# Side-chain edits in a minibinder against a Nocardioides response regulator

The target was a two-component system response regulator from Nocardioides.

Target sequence: MPERPPAAAPVAVVIEDDPDVRDLIDIVLTQAGLTTVLAGNGFEGIDAVRAHAPLLTTLDVNMPGLDGFAVARRLRELSGTHVVMISAMAEDGDAAAGLQAGADDYLVKPFRPRDLRAKADALVADAAGLAARTPPGVLLPATLELNGLVLDTATGAVELDGRPVELGAHERTLLTTLLSTGRRVRGKADLVLSVRGDRPGPTVVDDDDRQGLDACVEALLHRLGDTGDRPRFVEAVGEVGYRCAEQR

Starting minibinder sequence: MKEKVIQILLRKTGFSREEIERAFDAYIPTVPEEMRHDSPFPVDHVAEFVEYFVMIARRRAANQ

Structure prediction before any mutation:
């Protein structure tokens, strides 16, 4: 029964310099229900991931003039996107190097379109299930803790050094997101979408959104008393994003 | 085998034989030479790959 336009599809970024392979991946991922952003090189790909916070990023490691493993490391630092590396290299050492660089999965060319499709379908299904179960406690341990801060994932209650702390809804979502990620950097676009509750999709995160995120982080840190020179809970990573501070 | 792939895609799709043959010939270079006649890939997997190459070719022609 057609009654309303479909919600925005989740985004995939495709980083591939070979137009035949790029178009193949585009068709496969589009058929899986993803909106694709195509990049012909690693720099365009990194920019696209920053702007779109994609659910999935495919990365060809065999691009001329750029080390695909270096791109994967950048993506890991920038975003929580699921990274699938695609390579002509078939040796076990090459797969291990890709996973150490930050990839979540690895495909060897020539790959079967159905293998990529299955990975995409699984991610889309997981994202849809996660959205339907919005409460953070479903996918998280009962509590998240760092340096005296304790968050109850079922209730959203926050304590600092044993005392309750009141947080706004956006601040609580931001804190939960960062605590559940650990020491990995979360990119600003990714965090904006997480705080807004938007599904991954073609929505572009602009400079006003990033400034709003920065303000939200500042407000959160102020309420936690984390305003000194040495971060206790959250630290900025240049202009890229934020992560949890080191555990002491 | 090439002819089996062609027959599968003629039954499954509305593609022309000429389109399928052209896409098949584009696919062969992606398989190592020593494996072309004894491919480890089942006929259905090759057909799937060729089907995508036909879709790519059609999309590029439509963008003209």

All structures and changes in binding described here were predicted by computation, and none was measured.

## I56E

The starting design served as the first template, and the edit I56E, in its third helix, decreased predicted affinity. Ile56 had rested against Asp23, Leu24 and Ile27 on a target helix, whereas the glutamate variant could not be placed reliably. The edit probably gave up hydrophobic packing while bringing a negative charge close to the target's Asp23.

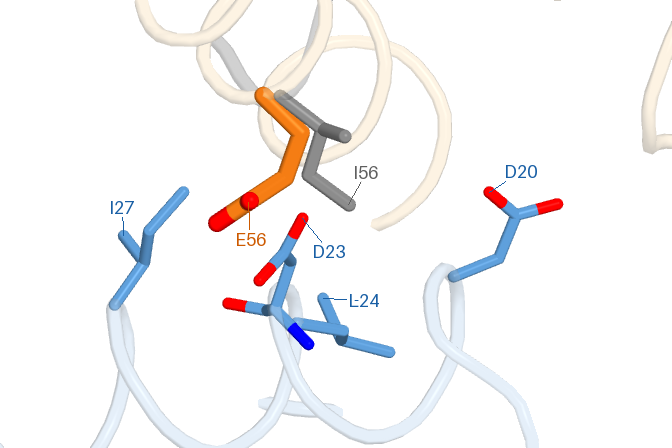
The I56E variant is laid onto the template's pose, with the old side chain in gray, the new one in orange, and target residues Asp20, Asp23, Leu24 and Ile27 in blue. In every panel, a dashed line is a polar contact in that particular model; the description keeps to bonds found in a majority of the models.

## R59F

Predicted affinity decreased with R59F, one turn further along the same binder helix. Arg59 had formed a salt bridge with the target's Asp26 and lain against Ile27. No dependable binding mode emerged for the variant. Phenylalanine might replace the nonpolar part of arginine, but it cannot pair with a carboxylate, which may explain the loss.

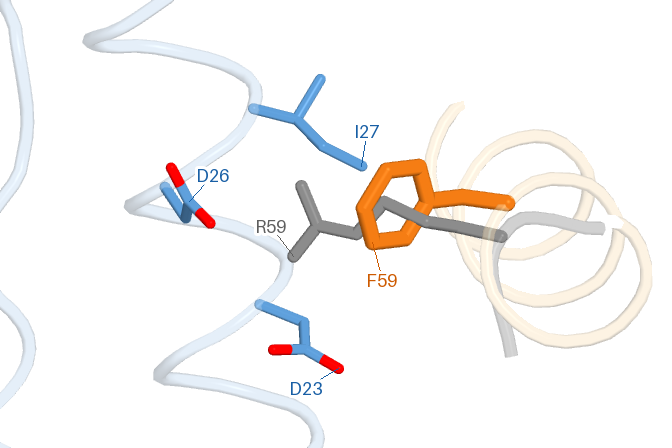
The R59F edit is shown with target residues Asp23, Asp26 and Ile27.

## E48S

The edit E48S, earlier in the third helix, lowered predicted affinity. The binder's Glu48 had packed against the target's Pro113 and Arg114 and hydrogen-bonded to the Arg114 backbone. Serine is probably too short to reach that backbone, although the variant's position on the target was too uncertain to confirm this.

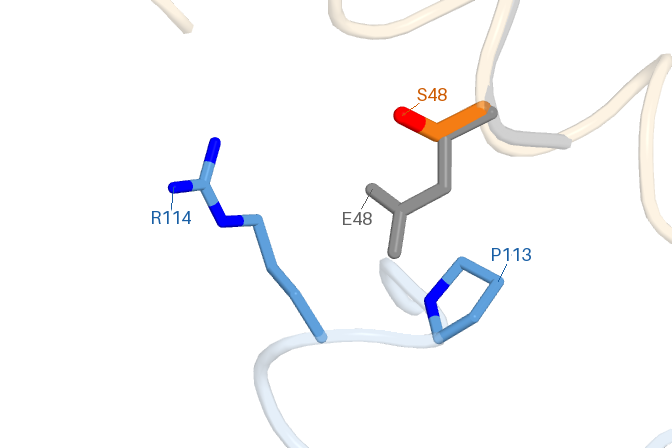
The E48S variant is superimposed on the template's pose beside target residues Pro113 and Arg114.

## Y52H

With Y52H, also in the third helix, predicted affinity fell. Tyr52 had occupied a hydrophobic patch formed by the target's Leu24, Ile27, Val28 and Pro113, and had hydrogen-bonded to Gln31. The histidine variant gave no well-defined complex. Its smaller, more polar ring was presumably less able to cover the patch while reaching the glutamine.

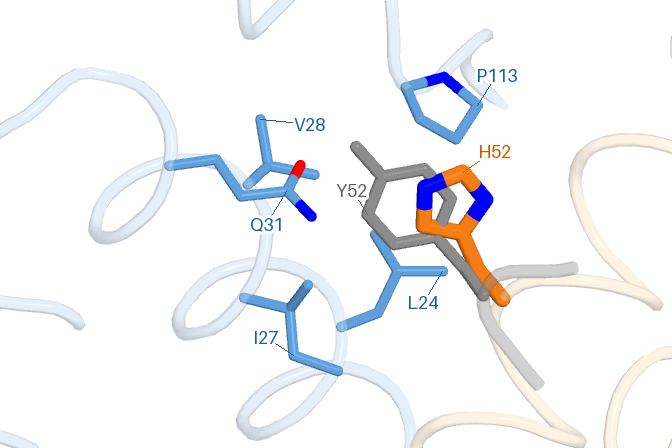
The Y52H edit appears among target residues Leu24, Ile27, Val28, Gln31 and Pro113.

## T30Y

In the binder's second helix, T30Y increased predicted affinity. Thr30 had only grazed the target's Pro110, whereas Tyr30 hydrogen-bonded to Asp18 in a target loop and packed against Asp18 and Val21. The longer side chain appeared to extend the interface, offering a ring for packing and a hydroxyl suited to an acidic partner. This variant became the template.

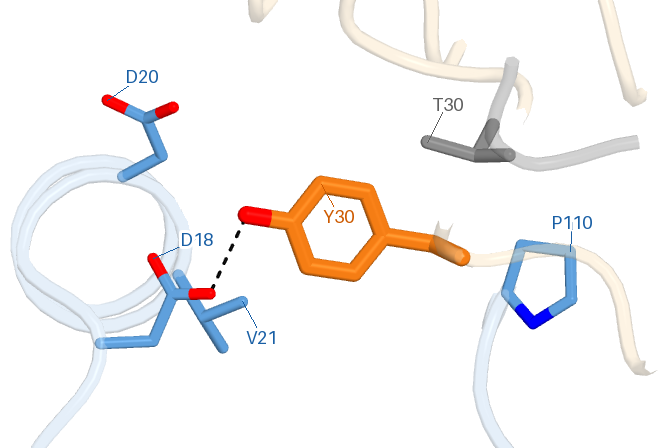
The T30Y edit is drawn with target residues Asp18, Asp20, Val21 and Pro110.

## F53N

The third-helix edit F53N caused a large decrease in predicted affinity relative to the new template. Phe53 had lain against the target's Asp20, and with asparagine the binder had no reliable placement. So modest a contact does not readily explain the size of the loss. The ring may also have supported the binder's own fold, a role poorly suited to a small polar residue.

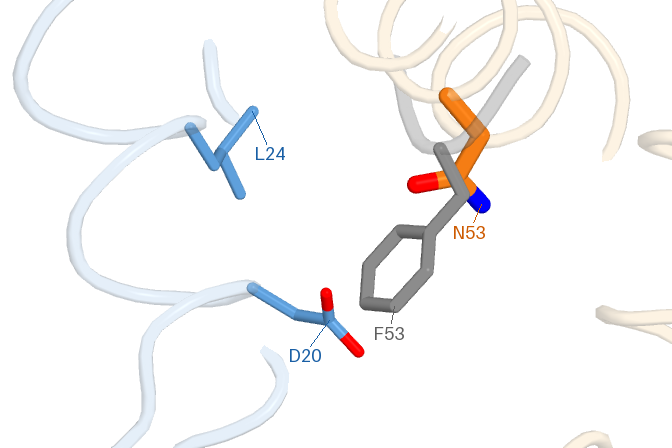
The F53N edit is shown beside target residues Asp20 and Leu24.

## E48Q

Predicted affinity dropped sharply with E48Q. In this template, Glu48 formed salt bridges with the target's Arg112 and Arg114, in addition to its earlier packing and backbone hydrogen bond. The variant's binding mode was unresolved. Because glutamine has nearly the shape of glutamate but is neutral, the result suggested that this position needed negative charge as well as reach.

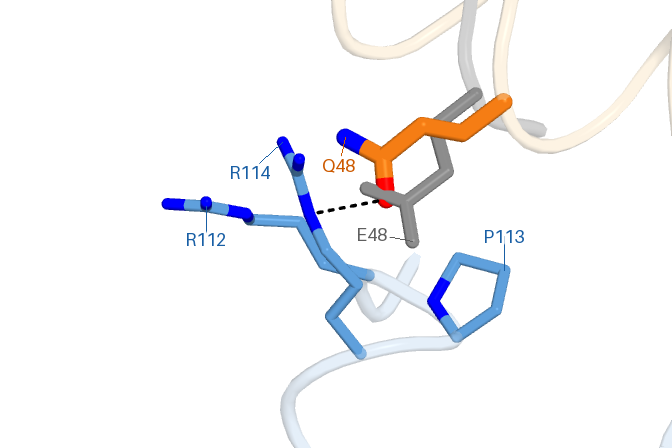
The E48Q edit is pictured with target residues Arg112, Pro113 and Arg114.

## F49Y

Adding a hydroxyl through F49Y, in the third helix, raised predicted affinity. Phe49 had contacted the target's Leu24, Pro110 and Pro113, and Tyr49 kept these partners while also reaching Phe111. No new hydrogen bond was modelled for it, so the gain may have come from added packing or from a more polar group beside the target loop. The template now carried T30Y+F49Y.

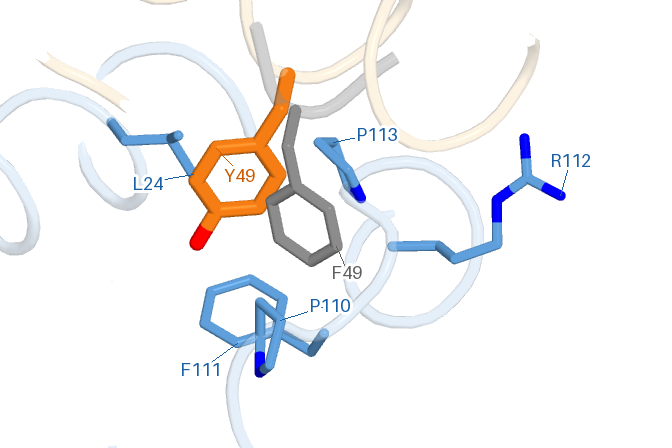
The F49Y edit appears with target residues Leu24, Pro110, Phe111, Arg112 and Pro113.

## F53V

The F53V variant showed a steep decrease in predicted affinity. In the updated template, Phe53 touched both Asp20 and Leu24 of the target, while the valine variant yielded no trustworthy complex. Valine is nonpolar but short, and its branching is unfavorable in helices, so hydrophobicity alone seemed insufficient here.

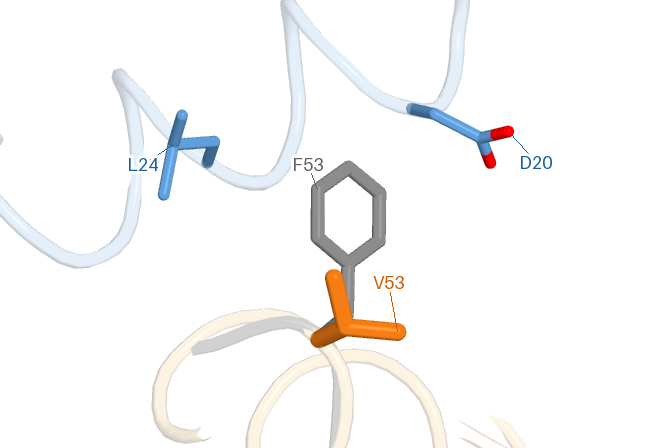
The F53V edit is drawn next to target residues Asp20 and Leu24.

## F53L

At the same position, F53L decreased predicted affinity. Where Phe53 had met the target's Asp20 and Leu24, Leu53 made no persistent contact with the target. The penalty was milder than for valine or asparagine, consistent with leucine preserving some of the ring's hydrophobic bulk but lacking its reach and flat face.

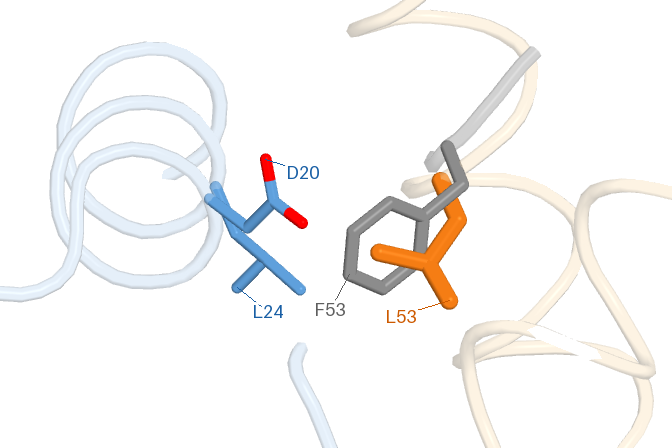
The F53L edit is shown with target residues Asp20 and Leu24.

## I56H

A large decrease in predicted affinity followed I56H. Ile56 had packed against the target's Asp23 and Leu24 in this template, and the histidine variant could not be positioned with confidence. Taken with I56E, this suggested that the surface around the target's Leu24 favored an aliphatic partner over a polar one.

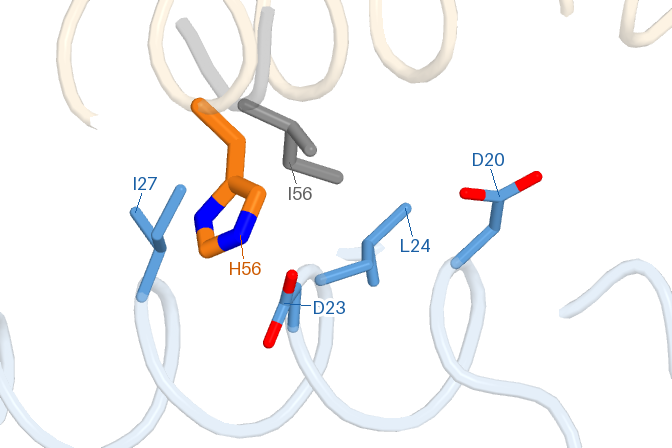
The I56H variant is overlaid on the template's pose with target residues Asp20, Asp23, Leu24 and Ile27.

## Y52R

The edit Y52R greatly reduced predicted affinity. The template's Tyr52 still covered the target's Leu24, Ile27, Val28 and Pro113 and hydrogen-bonded to Gln31, but arginine left the complex ill-defined. Like histidine, arginine can form hydrogen bonds, so both losses pointed to the value of a large, mostly nonpolar ring on this patch.

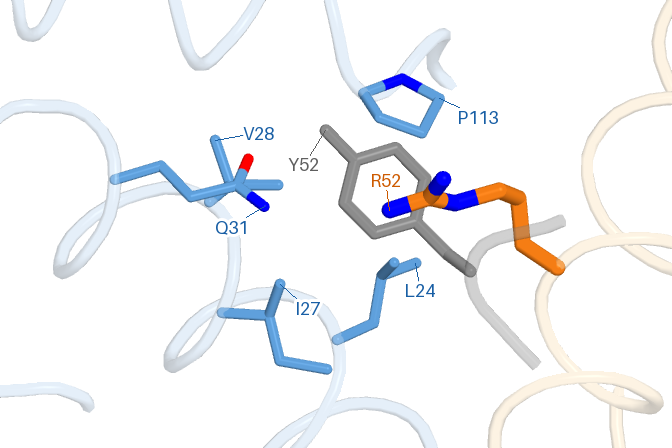
The Y52R edit is pictured among target residues Leu24, Ile27, Val28, Gln31 and Pro113.

## R60A

Near the end of the third helix, R60A decreased predicted affinity markedly. Arg60 had formed salt bridges with the target's Asp20 and Asp23 and a hydrogen bond to the Pro19 backbone. Alanine's methyl group can do neither, and no convincing bound arrangement was obtained. The arginine probably anchored this end of the helix to the acidic surface.

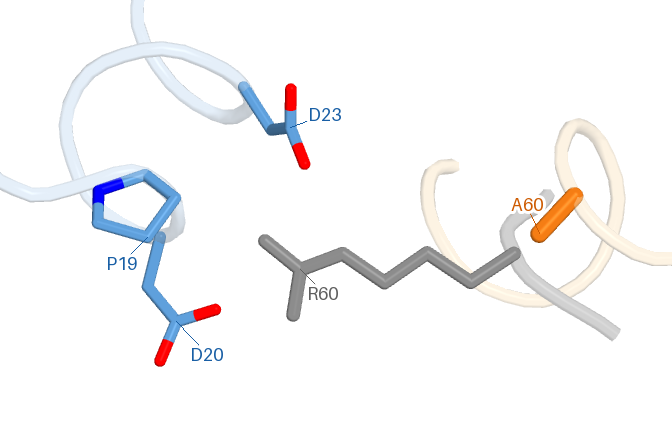
The R60A edit appears beside target residues Pro19, Asp20 and Asp23.

## Y49T

Predicted affinity increased greatly with Y49T. Thr49 retained the tyrosine's contacts with the target's Leu24 and Pro113 but gave up Pro110 and Phe111. Other binder residues engaged that loop, with Met35 settling against Pro110 and His45 hydrogen-bonding to the Phe111 backbone. Meanwhile, the binder's Phe53 lost contact with the target's Leu24.

Removing the ring may have let the neighboring residues approach the target. Both tyrosine and threonine brought new contact with Phe111, directly or through a neighbor, so engagement of the loop plausibly mattered more than side-chain size. Threonine was carried forward in the template, together with Tyr30.

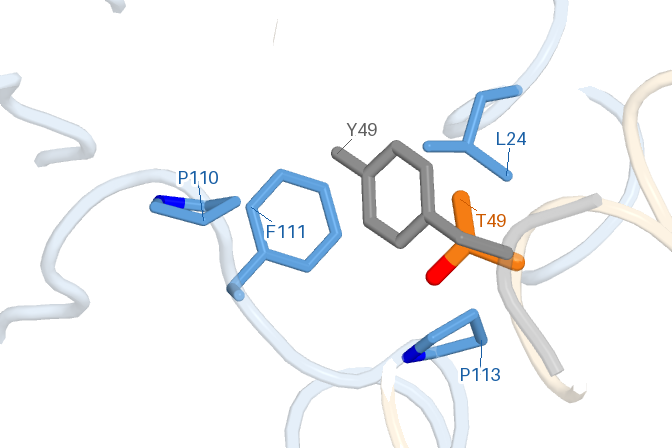
The Y49T edit is shown with target residues Leu24, Pro110, Phe111 and Pro113.

## Y30N

With Y30N, predicted affinity decreased substantially. In this template, Tyr30 hydrogen-bonded to the target's Asp18 and Asp20 and packed against both of them and Val21. The asparagine variant had no clear orientation on the target. Like the original threonine, asparagine is polar but probably lacked the length and ring surface to engage this site.

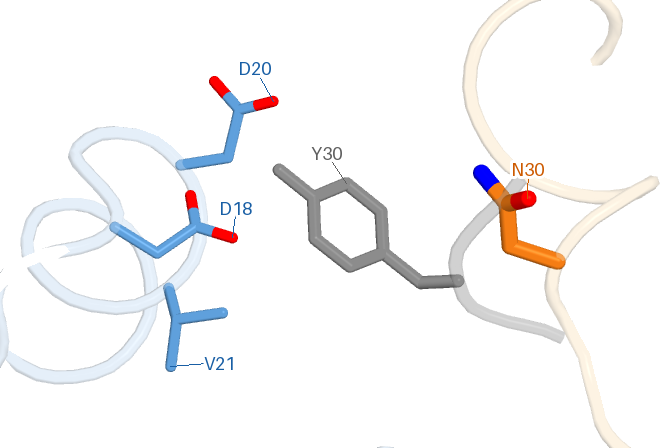
The Y30N edit is drawn with target residues Asp18, Asp20 and Val21.

## T30Y+F49T and the preferences of the target

The best design differed from the start by T30Y+F49T and had a much higher predicted affinity, with a confidently modelled interface.

Final sequence: MKEKVIQILLRKTGFSREEIERAFDAYIPYVPEEMRHDSPFPVDHVAETVEYFVMIARRRAANQ

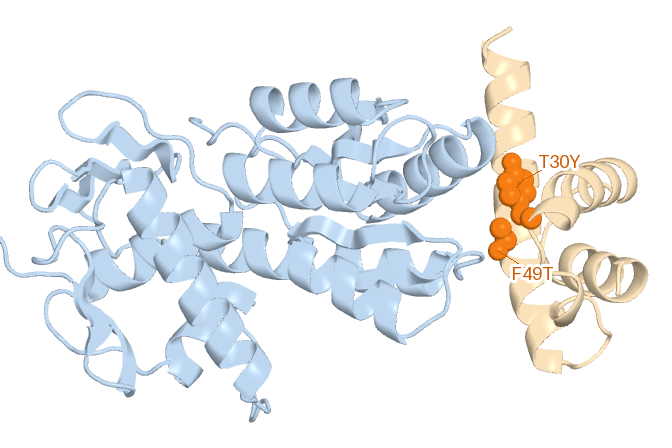
The whole final complex is shown with the target in pale blue, the binder in pale orange, and the side chains that differ from the start as orange spheres.

The predictions favored a binder whose third helix presented a nonpolar center between oppositely charged ends. In the center, Tyr52 covered the target's Leu24, Ile27, Val28 and Pro113, supported by an aliphatic Ile56 and an aromatic Phe53. At one end, the acidic Glu48 paired with the target's Arg112 and Arg114. At the other, the basic Arg59 and Arg60 met the target's Asp20, Asp23 and Asp26.

The predictions also favored tyrosine at binder position 30, reaching the target's Asp18 and Asp20, and a compact threonine at position 49. The binder's Pro32, Met35 and His45 met the target loop around Pro110, and its Met55 touched the target's Ile27, but these positions were never varied. The changes to avoid, by these predictions, were charged or strongly polar residues in the center, smaller side chains in place of Tyr30 or Phe53, and loss of charge at binder positions 48, 59 and 60.